Designing a nanobody against a Facklamia regulator of cell morphogenesis and NO signaling

This site is a helical surface where acidic and amide side chains surround a few hydrophobic ones. A binder has to cover the greasy parts while giving the polar groups something in exchange for the water they lose. The target is the regulator of cell morphogenesis and NO signaling from Facklamia, possibly just one domain of it.

Target sequence: MKWKAFLLKNEDKLSTYLNAICKVHGSHHPEVYDVRANYEMILDNIDNEEKVGVLLEEMDDLSNHFEVPNDTCETYQAVYQDLARLYGLYQKR

Starting nanobody: QVQLQESGGGLVQAGGSLRLSCAASGTTFPINIMGWYRQAPGKEREFVATILLYGYTKYADSVKGRFTISRDNAKNTVYLQMNSLKPEDTAVYYCAVVLSGRDMKEYWGQGTQVTVSS

Backbone model:
């Protein structure tokens, strides 16, 4: 419940920011493309809590627990902070 | 209707190598997750490796360093390069895919036998 409300409240920001960091940083940080792909699948499957959990766990693994690379921008940091918050809320559900 | 065609299994001596392939057809949706699983006689099916759409990989601990998963998105094909094979790798190997989009459909191949002799 809380994780779904957080996701829906921040959907426009997360979608816009993920597209931007893929465009700007994707060549140096190609894992971000799979972070975006899993995020998009979460939105398409938001009512399947088990599948959302699998997708979030994959995002956590591939990002090394949403570690922000040191050669990136505030937008990258904002996205990964929000995704880490989302995963934390999911885990406490 | 997605169809999976696996190939590359067979009999090999311990220490040898095999390369499995699995071609997916019958979909216009991108395939988000492609993977390999295996089932030895009398055992539950177990995870071997997965690869995401843009190349992130995950491996079972028992195969890390010996197996390499890869994919060719233009051909909708996933590969498993298996090196340094051991008798305990003997199993039926299954290809599995999960489509992108709403309703995430999961598809499984029929399996290919890998037998590693000592």
């Amino acid at each position: 419940m809380k994780w779904k409300a957080f996701l829906l409240k921040n959907e426009d920001k997360l979608s816009t920011y993920l597209n931007a960091i893929c465009k700007v940083h994707g060549s140096h940080h190609p894992e971000v493309y799979d972070v975006r792909a899993n995020y998009e699948m979460i939105l398409d499957n938001i009512d399947n809590e088990e599948k959302v959990g699998v997708l979030l766990e994959e995002m956590d693994d591939l990002s090394n627990h949403f570690e922000v690379p040191n050669d990136t921008c505030e937008t990258y940091q904002a996205v990964y902070q929000d995704l880490a918050r989302l995963y934390g809320l999911y885990q406490k559900r | 209707q997605v169809q999976l065609q696996e190939s590359g299994g067979g009999l090999v001596q311990a220490g040898g190598s095999l390369r499995l392939s699995c071609a997916a057809s019958g979909t216009t949706f991108p395939i988000n997750i492609m993977g390999w699983y295996r089932q030895a006689p009398g055992k539950e099916r177990e995870f071997v490796a997965t690869i995401l759409l843009y190349g992130y990989t995950k491996y079972a601990d028992s195969v890390k360093g010996r197996f390499t998963i890869s994919r060719d998105n233009a051909k909708n094909t996933v590969y498993l390069q298996m090196n340094s094979l051991k008798p305990e790798d003997t199993a039926v190997y299954y290809c599995a895919v999960v489509l992108s989009g709403r309703d995430m459909k999961e598809y499984w191949g029929q399996g290919t036998q890998v037998t590693v002799s000592s």

Every structure and every effect on binding here is computed, not measured. Residues are numbered sequentially along each chain, not by an antibody scheme, and all substitutions are in the nanobody.

Design 1. Leu52→Pro and Lys58→Arg both fall in CDR2, where Leu52 rests against the target's Asp34 and Glu58, and Lys58 forms a salt bridge with its Asp61. If both are made, binding is likely to be much poorer. The model finds no reliable placement for the nanobody. Proline may distort the loop, but either change could be responsible.

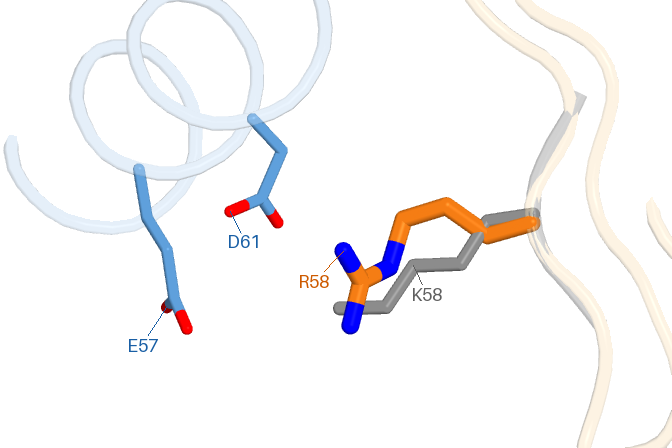
Lys58→Arg overlaid on the earlier pose near target Glu57 and Asp61, with the old side chain gray, the new one orange and target residues blue. Here and below, any dashes link polar atoms that lie close in one sampled model; some don't hold up in repeat predictions, and the text doesn't count them.

Design 2. Leu52→Arg replaces the same leucine, next to target Asp34 and Glu58, on its own. Predicted affinity falls relative to the running best, still the starting nanobody. The pose becomes uncertain, which suggests that nearby acids are not enough to make a position suit arginine.

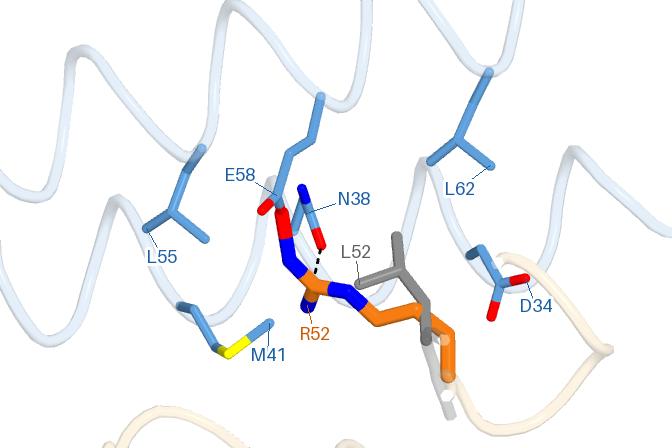
Leu52→Arg with target Asp34, Asn38, Met41, Leu55, Glu58 and Leu62.

Design 3. Leu53→Arg changes a CDR2 residue whose backbone hydrogen-bonds to target Asp34. The model says this strengthens the interface, and it becomes the running best. Arg53 keeps that bond and adds no contact, so the contacts do not explain the gain. General attraction to an acidic surface is one possibility.

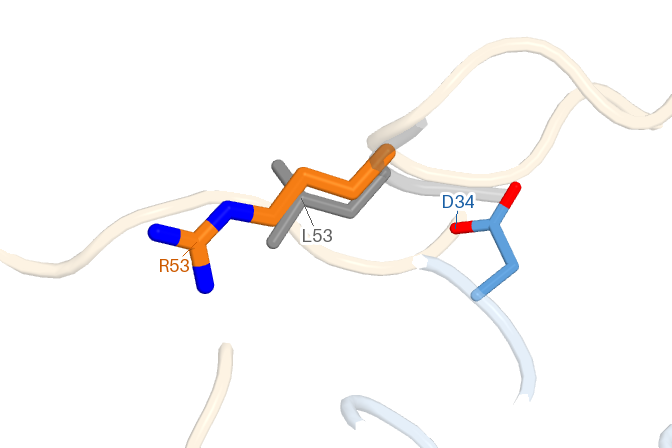
Leu53→Arg beside target Asp34.

Design 4. Tyr56→Arg removes a CDR2 ring that lies against target Asp61 and Leu62, at a position whose backbone also bonds to Asp34. The variant shows much poorer predicted binding, with no dependable pose. A flexible, charged chain is probably a poor replacement for a ring covering a leucine.

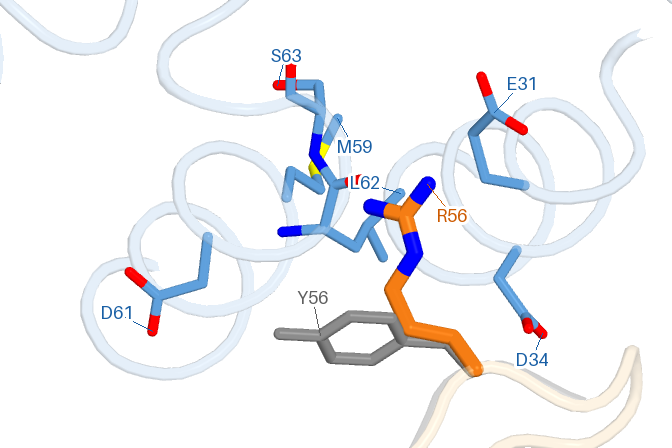
Tyr56→Arg overlaid on the earlier pose, near target Glu31, Asp34, Asp61 and Leu62.

Design 5. Tyr54→Phe in CDR2 comes with Gly101→His in CDR3. Tyr54 packs against target Tyr33, Asp34 and Ala37 and makes a backbone bond to Asp34, while the backbone of Gly101 bonds to target Asn45. In this variant, the modelled interaction is weakened. Phe54 retains all the tyrosine's contacts, whereas His101 loses the bond and only grazes target Met41 and Asn45. That points toward the histidine, although neither change is tested alone.

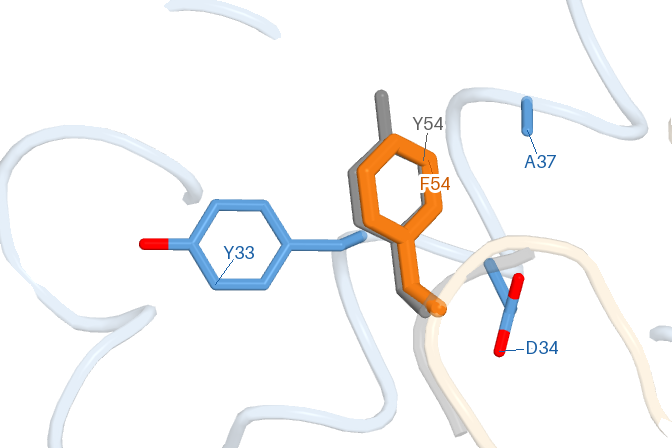
Tyr54→Phe with target Tyr33, Asp34 and Ala37.

Design 6. Tyr56→Gly and Lys58→Asp replace the ring over target Asp61 and Leu62 and the lysine paired with Asp61. With both made, binding is likely to be poorer. No clear pose emerges. Glycine leaves nothing to pack with, and aspartate would face another acid, so either could hurt.

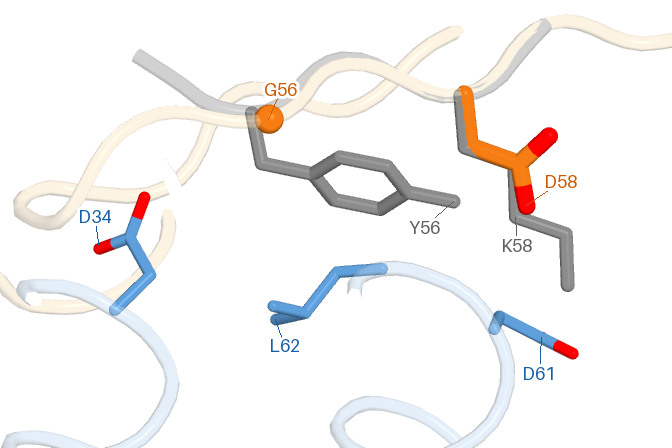
Tyr56→Gly and Lys58→Asp overlaid on the earlier pose, near target Asp34, Asp61 and Leu62.

Design 7. Arg53→His and Tyr56→Val alter two residues that bond to target Asp34 through their backbones, with Tyr56 also covering Asp61 and Leu62. For this variant, predicted affinity falls sharply, and the model cannot settle on a placement. Valine may be too short to replace the ring, and histidine gives up most of the positive charge. Their effects cannot be separated.

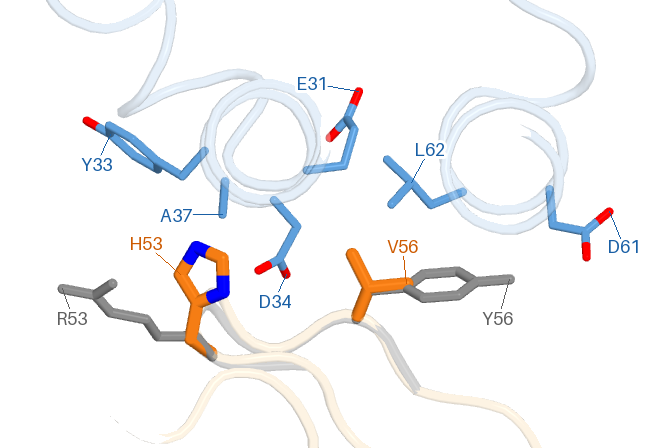
Tyr56→Val and Arg53→His overlaid on the earlier pose, near target Glu31, Tyr33, Asp34, Ala37, Asp61 and Leu62.

Design 8. Ile33→Val shortens a CDR1 residue that just brushes target Glu58, and Leu52→Ile reshapes one that in the running best rests on target Asp34. The model says the pair greatly weakens the interface, leaving the pose unresolved. Both changes look conservative, but branching next to the backbone at 52, or lost bulk at 33, might shift the loops.

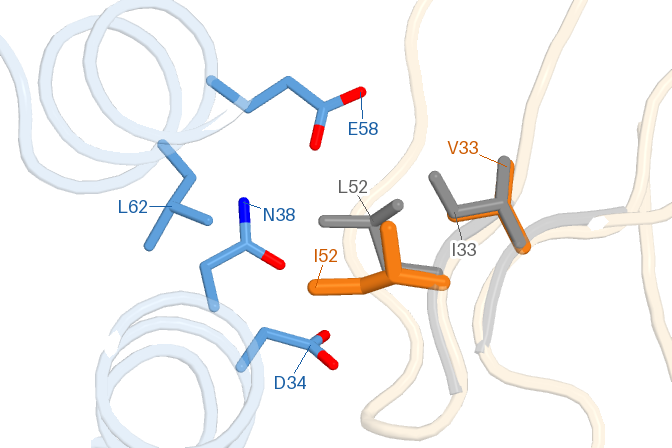
Leu52→Ile and Ile33→Val overlaid on the earlier pose, near target Asp34, Asn38, Glu58 and Leu62.

Design 9. Leu52→Val and Lys58→Tyr change the leucine against target Asp34 and the lysine bridging to target Asp61. The variant shows far poorer computed binding and has no trustworthy pose. Tyrosine cannot form the salt bridge, and valine branches early like isoleucine, so there are two plausible causes.

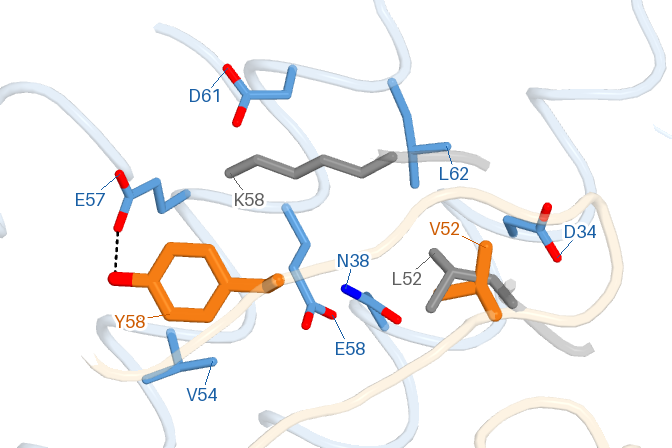
Leu52→Val and Lys58→Tyr with target Asp34, Asn38, Glu57, Glu58, Asp61 and Leu62.

Design 10. Leu52→His puts a small polar ring where leucine meets target Asp34. In this variant, the predicted interaction is weakened. His52 keeps that contact and hydrogen-bonds to target Asn38 and Glu58, while the nanobody's Ile33 gains packing on Met41, and its Tyr56 and Lys58 on Glu58. However, Tyr54 leaves target Ala37, and the backbones of Gly101 and Asp103 lose their bonds to target Asn45 and Lys51. The new bonds seem to come at the expense of CDR3's hold.

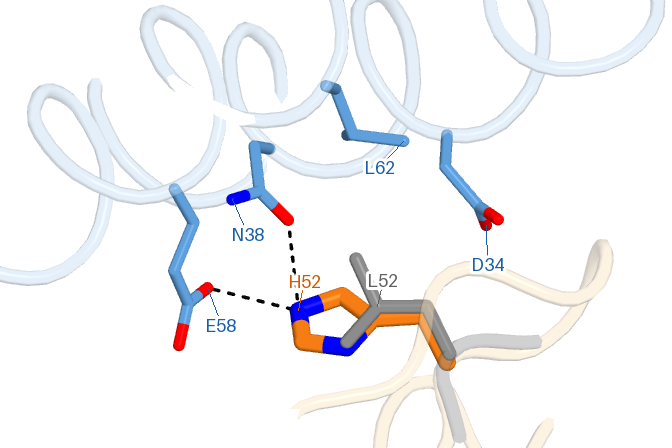
Leu52→His with target Asp34, Asn38, Glu58 and Leu62.

Design 11. Tyr54→Asp replaces the ring on target Tyr33, Asp34 and Ala37, and Arg102→Lys changes a CDR3 residue that lies against target Asp44 and bonds to its backbone. If both are made, binding is expected to be much poorer. The placement is no longer reliable. An acid beside Asp34 is the likelier culprit, though losing arginine's hydrogen-bonding group may contribute.

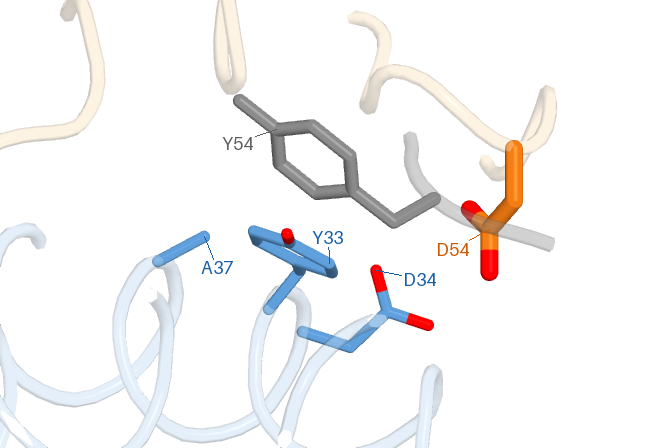
Tyr54→Asp with target Tyr33, Asp34 and Ala37.

Design 12. Leu99→Phe enlarges a CDR3 residue that makes only glancing contact with target Met41. Predicted affinity falls relative to the running best, and the pose is uncertain. So faint a contact explains little, but the ring may disturb the loop's own shape.

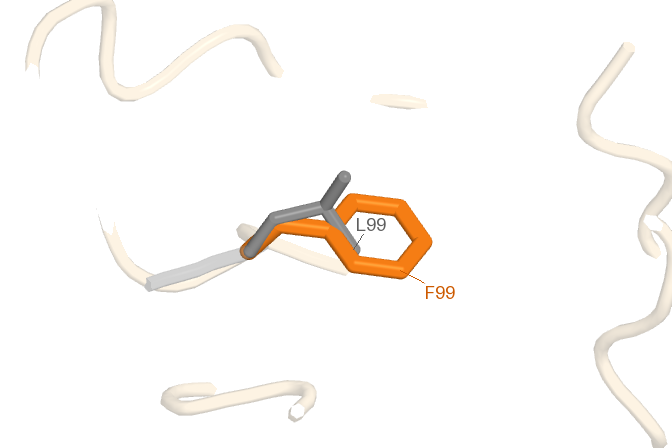
Leu99→Phe, with no target residue close enough to draw.

Design 13. Leu52→Tyr replaces the leucine on target Asp34, and Ser100→Gly trims a CDR3 residue with no lasting target contact. The model says the pair strengthens the interface, so both join Arg53 in the running best. Tyr52 spans target Asp34, Glu58 and Leu62, and Gly100 lightly touches Met41. The nanobody's Asn32 gains a hydrogen bond to target Asn38, its Lys58 packs against Asp61, and its Arg102 backbone bonds to Lys51, while its Met104 loses contact with Asn45. Tyrosine may fill this space better than leucine or histidine, but glycine's flexibility could also be helping.

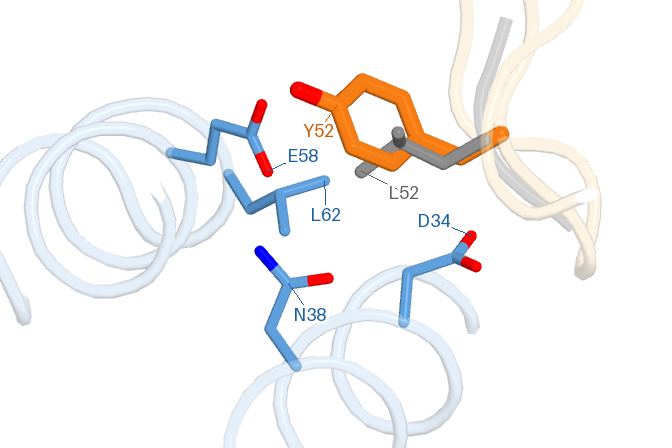
Leu52→Tyr with target Asp34, Asn38, Glu58 and Leu62.

Design 14. Lys58→Arg, now alone, changes the residue that both packs against target Asp61 and forms a salt bridge with it. The variant shows much poorer predicted binding, without a credible pose. The charge is unchanged, so the position apparently depends on lysine's reach or smaller tip. This substitution may also account for some of the loss in design 1.

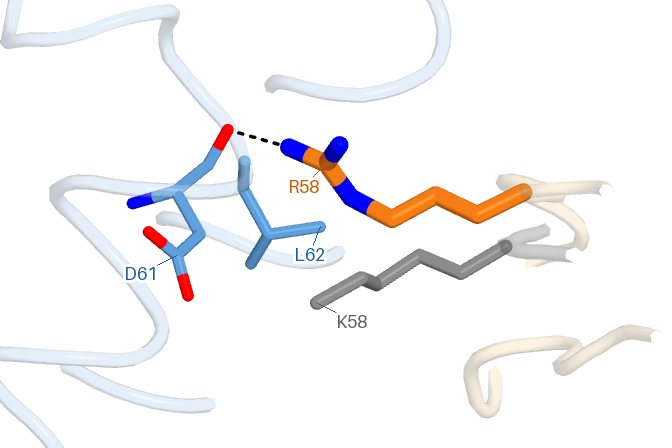
Lys58→Arg with target Asp61 and Leu62.

Design 15. Gly55→His adds a side chain to a CDR2 residue whose backbone bonds to target Asp34. In this variant, the modelled interaction is greatly weakened. The bond disappears, and His55 hardly reaches Asp34. Glycine probably permits a turn that points the backbone at this acid.

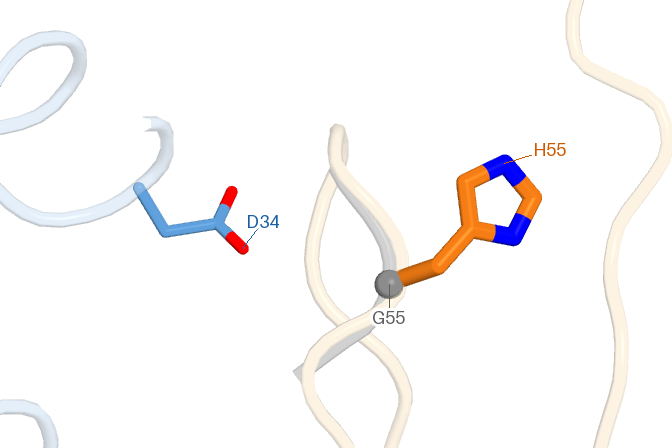
Gly55→His beside target Asp34.

Design 16. Thr28→Ser changes a CDR1 residue with no stable target contact, and Tyr56→Phe removes the hydroxyl from a ring now lying against target Glu31, Asp34 and Leu62. If both are made, binding is likely to be better, and both are carried forward. Ser28 also stays clear of the target. Phe56 keeps the backbone bond to Asp34 and the packing on Glu31 and Leu62, but no longer packs against Asp34. The hydroxyl seems dispensable, though neither change can be credited alone.

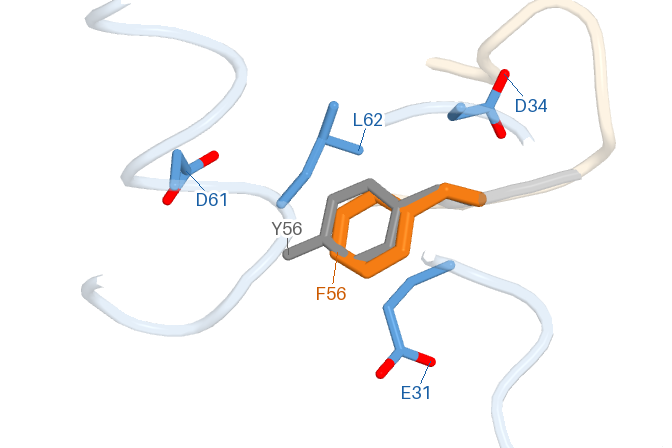
Tyr56→Phe with target Glu31, Asp34, Asp61 and Leu62.

Design 16 is the best overall, carrying Thr28→Ser, Leu52→Tyr, Leu53→Arg, Tyr56→Phe and Ser100→Gly. It is predicted to bind far better than the starting nanobody, although confidence in its interface is only moderate.

Final nanobody: QVQLQESGGGLVQAGGSLRLSCAASGTSFPINIMGWYRQAPGKEREFVATIYRYGFTKYADSVKGRFTISRDNAKNTVYLQMNSLKPEDTAVYYCAVVLGGRDMKEYWGQGTQVTVSS

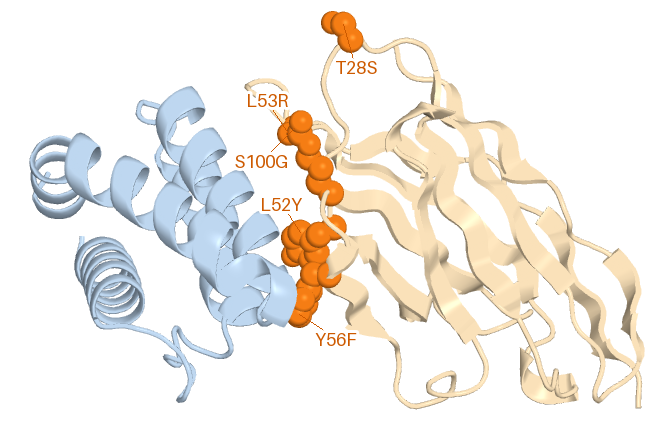
The final complex, with the target pale blue, the nanobody pale orange and side chains that differ from the start as orange spheres.

The predictions favor a CDR2 that grips target Asp34 through the backbones of nanobody residues 53 to 56, with arginine at 53 and glycine at 55. Around that anchor they favor aromatic rings: Tyr52 across target Asp34, Glu58 and Leu62, Tyr54 over Tyr33 and Ala37, and Phe56 against Glu31 and Leu62. Position 58 does best as lysine, paired with target Asp61. In CDR1, Asn32 meets target Asn38 and Met41. In CDR3, the preferred design has backbone bonds from Gly101 and Asp103 to target Asn45 and Lys51, Arg102 against Asp44, and Met104 on Met41, Lys51 and Leu55.

Taken singly, the predictions argue against arginine at nanobody positions 52, 56 and 58, histidine at 52 and 55, and phenylalanine at 99. More tentatively, since these changes come in pairs, they disfavor acids at 54 and 58, small side chains at 56, proline, valine or isoleucine at 52, and bulk at 101. Acidic as this surface is, the predictions reward shape and intact backbone hydrogen bonds more consistently than added positive charge.